Target, a DUF3168 domain-containing protein: MGRTRFRRKDILKKLTEIFGDVSRNVFVTDRPAANEDTMKDFVVVSLPIGIYDRHAYQDTYCRIEVFVRNRKNGIEATDALETMQQAVIDKFPLSNELFSATTPRLLPGGDDGLGFHCLIIQAKMIIK

Starting nanobody (VHH): EVQLVESGGGLVKPGGSLRLSCAASGFTLSKYWTAWFRQAPGKEREFVSAIISKTHTRYVDSVKGRFTISRDNAKNSLYLQMNSLRAEDTAVYYCAALDTVDFDEDNAKYWGQGTLVTVSS

Here is the predicted structure of the unmutated complex.
């Protein structure tokens, strides 16, 4: 029937697959709990705002958060963060059967207080 | 049972080429970030090159354009093609697997035992 459908779960799954090339540790929406066995660099994928139905298409933003382990004195590993950041940015523009995503923007994330520094890549998403 | 084994080192004249190999056993190399480091006599071990993803690699500035890192997932092996070798490239070369893209020697989870490269007239 012609009822409105939102494919949030499918979109998040596709994002996880795409960014699994950048990091084997990709999480959805929430960062994992920190402990000594999880001190590995990781990525979080999310849809930070609502999905808007425009009749012929839907739109939102996607967010890719990159987390890199702090150096010894708790400071940012700047070159490592930039390396991960660039690997994420170079995936755009994205186009597949579910969505396209373009115009990635870099936003600061900062120290997470759990042993990592974060950078945020956020892009406009058109859902098909 | 986890093991990284380097091979392919040797004596080569300046301007020559060598291809280093690193075979991993007991774990899947592609689940980690993988890198080459080297240690010249009397110096600390330094980063040489790493694979970030299928499409991204990093190199220390002194080897850019001369060295090429690659990985063969079917053979569970990492490679370093070294061209236009110079005397300053003389070192023991180590492969490493890491849980972070901060390629400091203190961050490596697994190390190989090294292979010697000597560049000399």
């Amino acid at each position: 029937m012609g009822r409105t459908r939102f494919r949030r779960k499918d979109i998040l799954k596709k994002l996880t697959e795409i960014f699994g090339d950048v990091s084997r540790n990709v999480f959805v929406t929430d960062r994992p709990a920190a402990n000594e066995d999880t001190m590995k660099d990781f990525v979080v994928v999310s849809l930070p705002i609502g999905i808007y139905d425009r009749h012929a298409y839907q739109d939102t933003y996607c967010r890719i958060e990159v987390f890199v382990r702090n150096r010894k004195n708790g400071i940012e590993a700047t070159d490592a963060l930039e390396t991960m950041q660039q690997a994420v940015i170079d995936k755009f523009p994205l186009s597949n059967e579910l969505f396209s995503a373009t115009t990635p923007r870099l936003l600061p994330g900062g120290d997470d207080g759990l042993g990592f520094h974060c950078l945020i890549i956020q892009a406009k998403m058109i859902i098909k | 049972e986890v093991q990284l084994v380097e091979s392919g080192g040797g004596l080569v004249k300046p301007g020559g080429s060598l291809r280093l190999s690193c075979a991993a056993s007991g774990f899947t190399l592609s689940k980690y970030w993988t890198a080459w480091f080297r240690q010249a006599p009397g110096k600390e071990r330094e980063f040489v090159s790493a694979i970030i993803s299928k499409t991204h690699t990093r190199y220390v500035d002194s080897v850019k354009g001369r060295f090429t890192i690659s990985r063969d997932n079917a053979k569970n092996s990492l490679y370093l093609q070294m061209n236009s070798l110079r005397a300053e490239d003389t070192a023991v070369y180590y492969c490493a697997a890491l849980d972070t893209v901060d390629f400091d020697e203190d961050n490596a989870k697994y190390w190989g035992q090294g292979t010697l490269v000597t560049v000399s007239s």

The site on the target combines helical residues (D21, V22, and a face running from A80 to K91), the strand residues V68 and R69, and loops carrying S23, R24, K40, D41 and R71. The starting binder places CDR1 near target S23 and R24, CDR2 against D21 and the helical face, and CDR3 across K40, D41, R69 and R71. Numbering is sequential along each chain. All structures here are predicted, and every binding outcome is computed from their interfaces rather than measured. Each mutant is compared with the template, the best design up to that point.

With K31D+R58K, predicted binding is improved. Binder K31 only grazes target R24, whereas D31 rests against it, plausibly because an acid suits an arginine neighbour better than another positive charge does. K58 keeps the hydrogen bond that R58 makes to target T83. Their separate effects are unknown, and both substitutions enter the template.

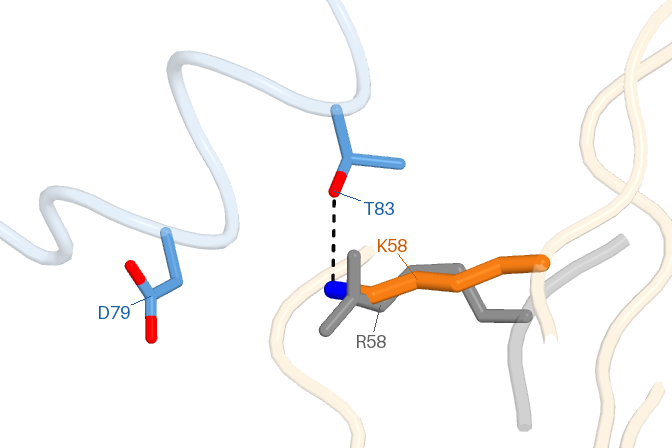
R58K beside target D79 and T83, with the old side chain gray, the new one orange and target residues blue. Dashes in these pictures mark polar contacts in a single prediction; only those that persist from model to model count as bonds in the text.

I52V raises predicted affinity and is carried forward. Isoleucine touches target T83 and A87, while the smaller valine touches only T83, and binder K58 now also leans on T83. These small shifts do not clearly explain the gain.

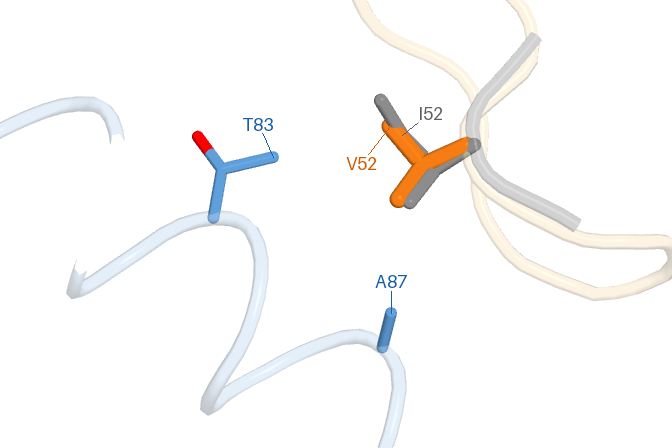
I52V with target T83 and A87.

D99Y is expected to hurt binding severely. In CDR3, D99 lies against target K40 and forms a backbone-to-backbone hydrogen bond with D41. Tyrosine keeps both contacts and also reaches target T38 and R69, but binder W33 loses its hydrogen bond to the backbone of target V22. The extra surface probably cannot make up for removing a negative charge beside a lysine.

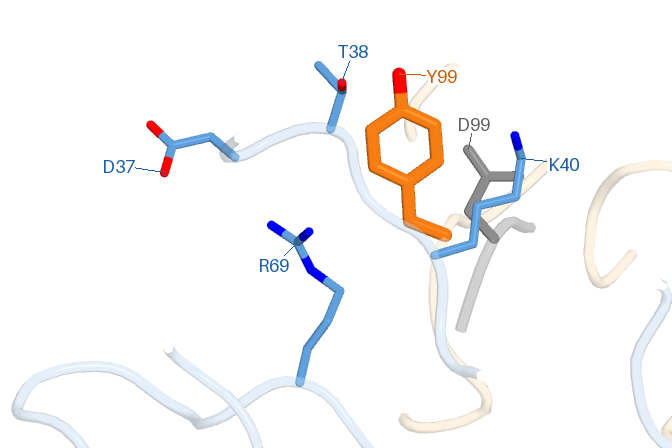
D99Y with target D37, T38, K40 and R69.

For T55P+D99E, predicted affinity is much lower. E99 preserves the charge and the contacts with target K40 and D41. In CDR2, proline gives up the glancing contacts of T55, and binder K54 loses its backbone hydrogen bond to target D21. Proline may distort that loop, although the longer acid at 99 could also contribute.

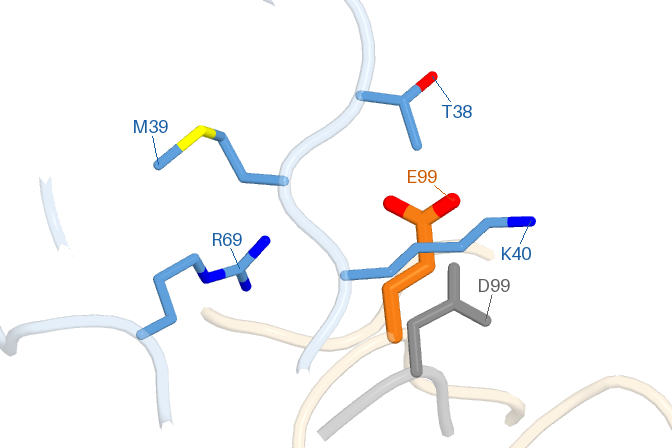
D99E with target T38, M39, K40 and R69.

W33Q+H56Y is predicted to diminish binding greatly. In CDR1, W33 lies against target S23, D41 and M84 and hydrogen-bonds to the V22 backbone, whereas glutamine hardly reaches V22. Y56 trades the histidine's hydrogen bond to target D90 for contact with T83. Loss of the broad indole ring seems the likelier cause, though this pair does not isolate it.

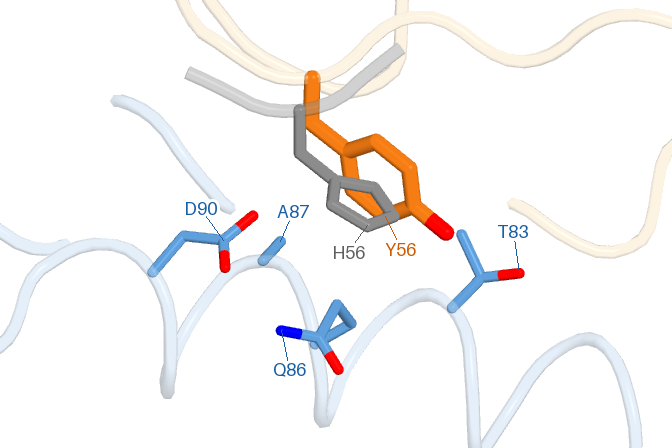
H56Y with target T83, Q86, A87 and D90.

T100R sharply reduces predicted binding. The CDR3 threonine hydrogen-bonds to target D41 and sits against R69. The mutant cannot be placed on the target with confidence, so its contacts are unknown, but a long, positive side chain may be both crowded and repelled by target R69.

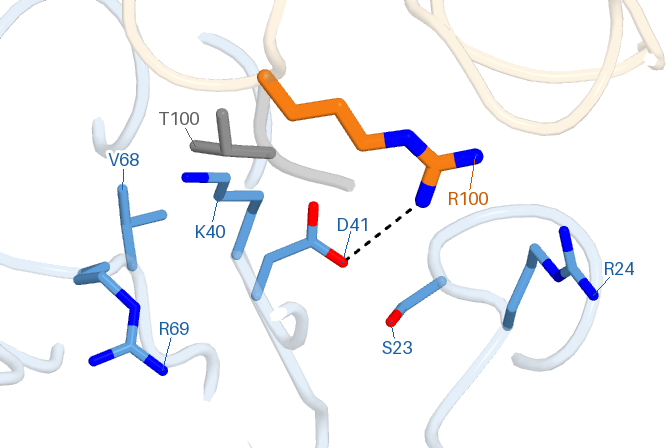
T100R with target S23, R24, K40, D41, V68 and R69.

Predicted affinity is far lower with S30E+W33N, and no reliable binding arrangement emerges. Binder S30 only brushes target R24 in the template, so suspicion falls mainly on position 33, where asparagine is too small to cover the surface that tryptophan does.

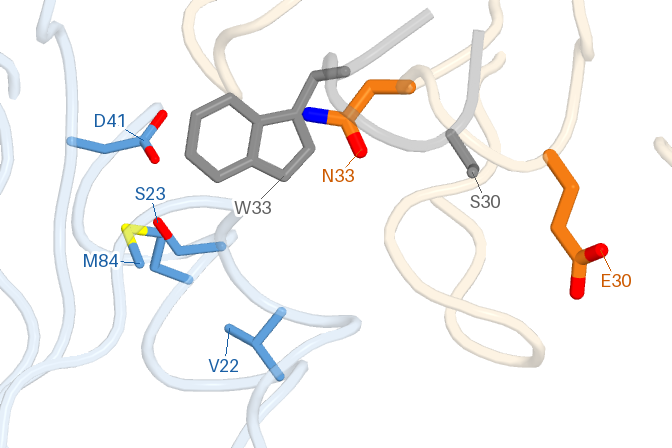
W33N and S30E with target V22, S23, D41 and M84.

K54S+H56Y is predicted to boost binding, and the pair joins the template. S54 keeps the backbone hydrogen bond to target D21 and replaces the lysine's packing with a second hydrogen bond to that residue. Y56 lies along target T83, Q86 and A87, giving up the bond to D90. A short hydroxyl beside an acid and an aromatic ring on a helix are both plausible gains. The result also suggests that W33Q drives the loss in W33Q+H56Y.

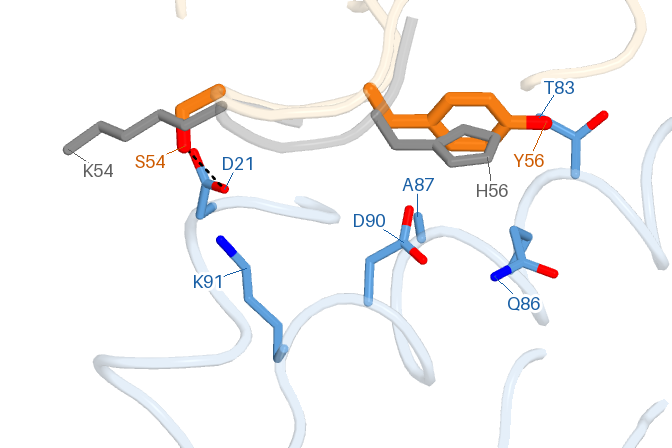
H56Y and K54S with target D21, T83, Q86, A87, D90 and K91.

The reversion V52I leaves predicted binding essentially unchanged, so valine stays. Both side chains touch target T83, and binder V101 gains a contact there too. The earlier advantage of valine may depend on the surrounding CDR2 residues.

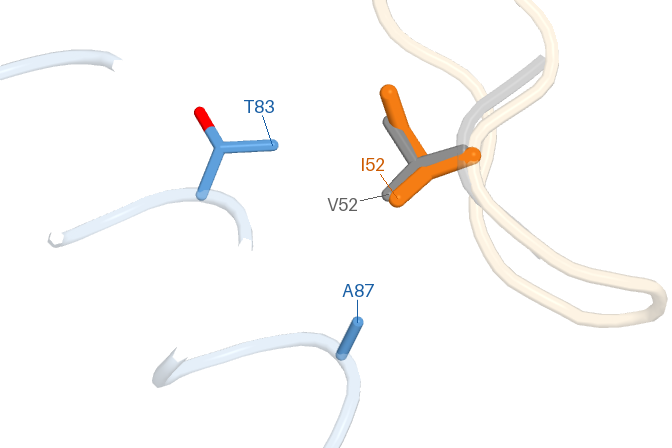
V52I with target T83 and A87.

With S54R+Y56T, predicted binding is reduced. R54 forms a salt bridge with target D21 in place of the serine's side-chain hydrogen bond. T56 touches target A87 and bonds to D90, but lacks the tyrosine's contacts with T83 and Q86. The new polar interactions apparently do not repay what serine and tyrosine provide together.

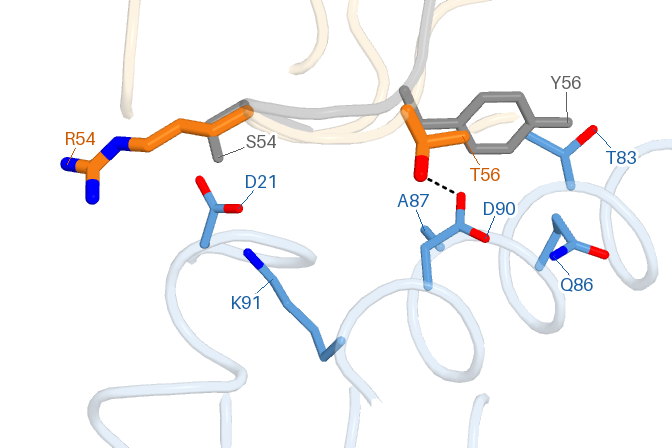
Y56T and S54R with target D21, T83, Q86, A87, D90 and K91.

D102F is expected to hurt binding badly. In the template, this CDR3 aspartate forms a salt bridge with target R71 and touches A80. Phenylalanine cannot pair with that charge, which may be why the mutant has no dependable modelled position.

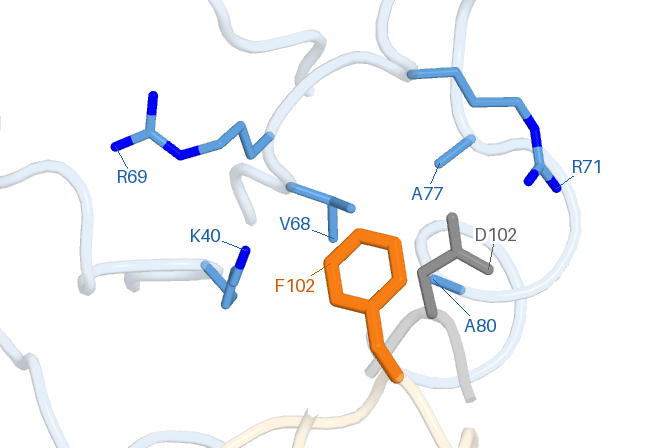
D102F with target K40, V68, R69, R71, A77 and A80.

S53Y+D99Q gives much lower predicted affinity and an uncertain complex. Tyrosine adds bulk where the small S53 meets target D21, and glutamine removes the negative charge beside target K40. Either change could be responsible.

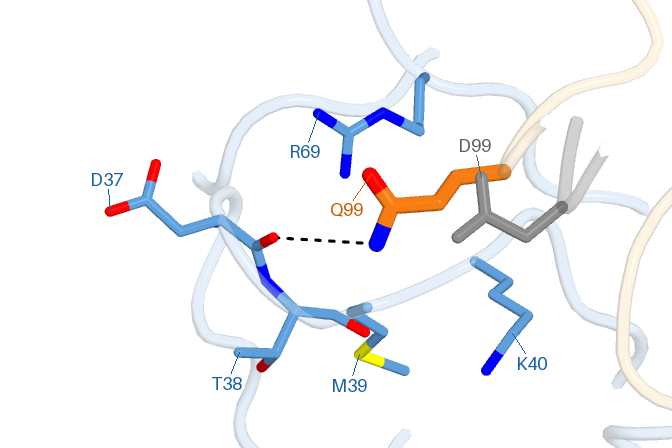
D99Q with target D37, T38, M39, K40 and R69.

For Y56T+D99W, predicted binding is greatly reduced. T56 again exchanges helix coverage for a hydrogen bond to target D90. W99 retains the contacts with target K40 and D41, but binder T100 and N107 both lose hold of target R69. The bulky ring may displace CDR3, on top of any cost from losing the tyrosine.

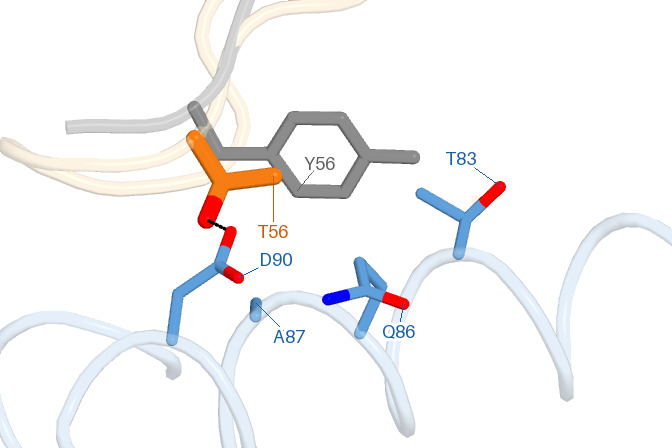
Y56T with target T83, Q86, A87 and D90.

D31Y+K58L is predicted to diminish binding strongly, and its placement on the target is unreliable. In the template, D31 forms a salt bridge with target R24, and K58 hydrogen-bonds to and lies against target T83. Tyrosine lacks the charge and leucine the side-chain donor, so both losses may matter.

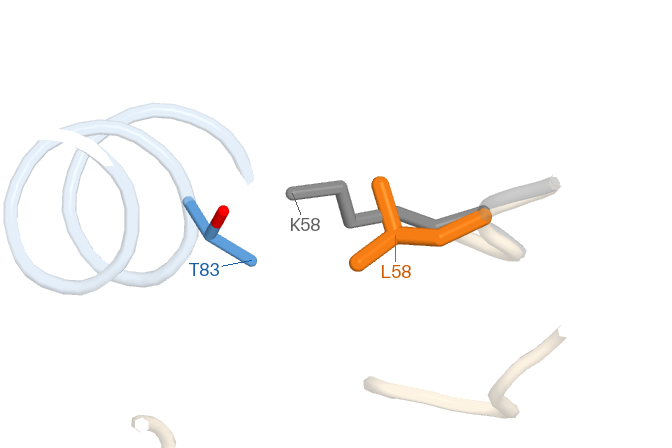
K58L beside target T83, with the mutant laid onto the template's pose.

Predicted affinity falls steeply with S53D+K58Q, which yields no trustworthy complex. Aspartate would put a negative charge next to target D21, inviting repulsion, and the shorter glutamine may not reproduce the lysine's contacts with target T83. The two effects cannot be separated.

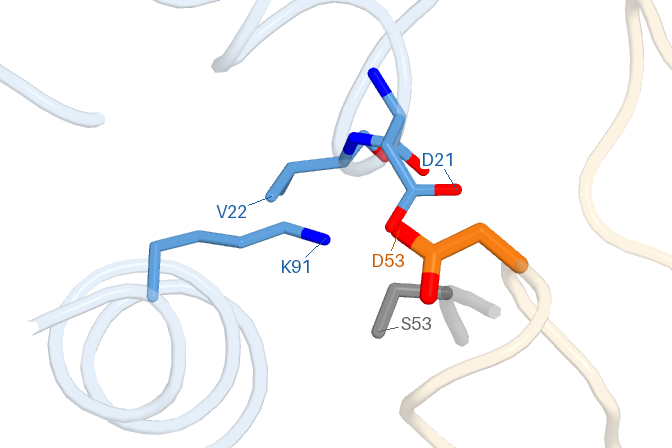
S53D with target D21, V22 and K91, the mutant superimposed on the template's pose.

W33A reduces predicted binding drastically, leaving no convincing bound structure. A methyl group can neither span target S23, D41 and M84 nor donate a hydrogen bond to the V22 backbone. This single substitution isolates the importance of the tryptophan, which the earlier pairs only suggest.

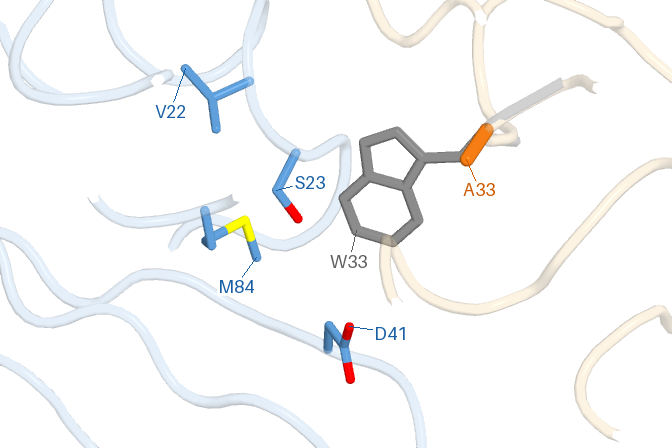
W33A with target V22, S23, D41 and M84, the mutant overlaid on the template's pose.

S53R is expected to hurt binding greatly. Serine touches only target D21, whereas arginine forms a salt bridge with it, contacts V22 and A87, and hydrogen-bonds to the A87 backbone. It also brings a positive charge close to target K91. That repulsion, or the cost of fitting a large side chain here, may outweigh the added contacts.

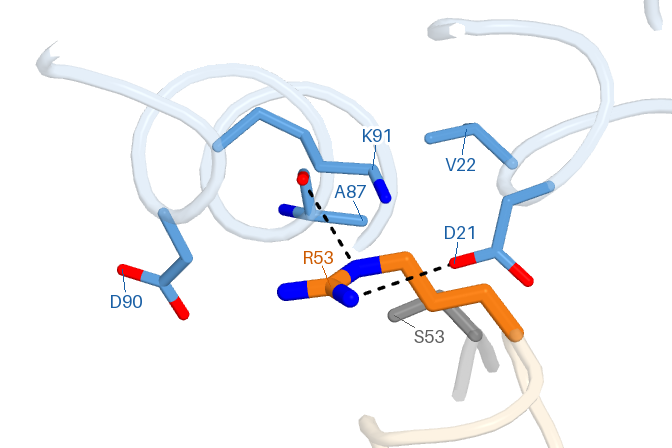
S53R with target D21, V22, A87, D90 and K91.

The best design overall carries K31D+I52V+K54S+H56Y+R58K. Its predicted binding is far better than that of the starting nanobody, and its interface is modelled with confidence.

Final sequence: EVQLVESGGGLVKPGGSLRLSCAASGFTLSDYWTAWFRQAPGKEREFVSAIVSSTYTKYVDSVKGRFTISRDNAKNSLYLQMNSLRAEDTAVYYCAALDTVDFDEDNAKYWGQGTLVTVSS

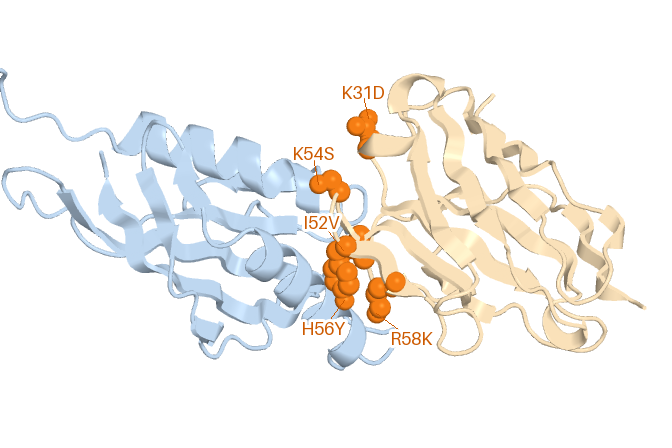
The final complex, with the target pale blue, the binder pale orange and side chains that differ from the start as orange spheres.

Against this target, the predictions favor a binder with tryptophan at 33, covering target S23, D41 and M84, and aspartates at 31, 99 and 102, facing target R24, K40 and R71 respectively. They also favor the compact, polar T100 beside target D41 and R69. Single substitutions support W33, D99, T100 and D102, while the evidence for D31 comes only from pairs.

In CDR2, the predictions favor valine or isoleucine at 52, serines at 53 and 54 beside target D21, tyrosine at 56 along the target helix, and lysine at 58 bonded to target T83, although 54, 56 and 58 are changed only in pairs. They disfavor shrinking W33, replacing the CDR3 aspartates with aromatic rings, placing arginine at 53 or 100 and, less certainly, putting an acid at 53 or proline at 55. At this site, a side chain of suitable size and charge is expected to serve better than one that simply makes more contacts.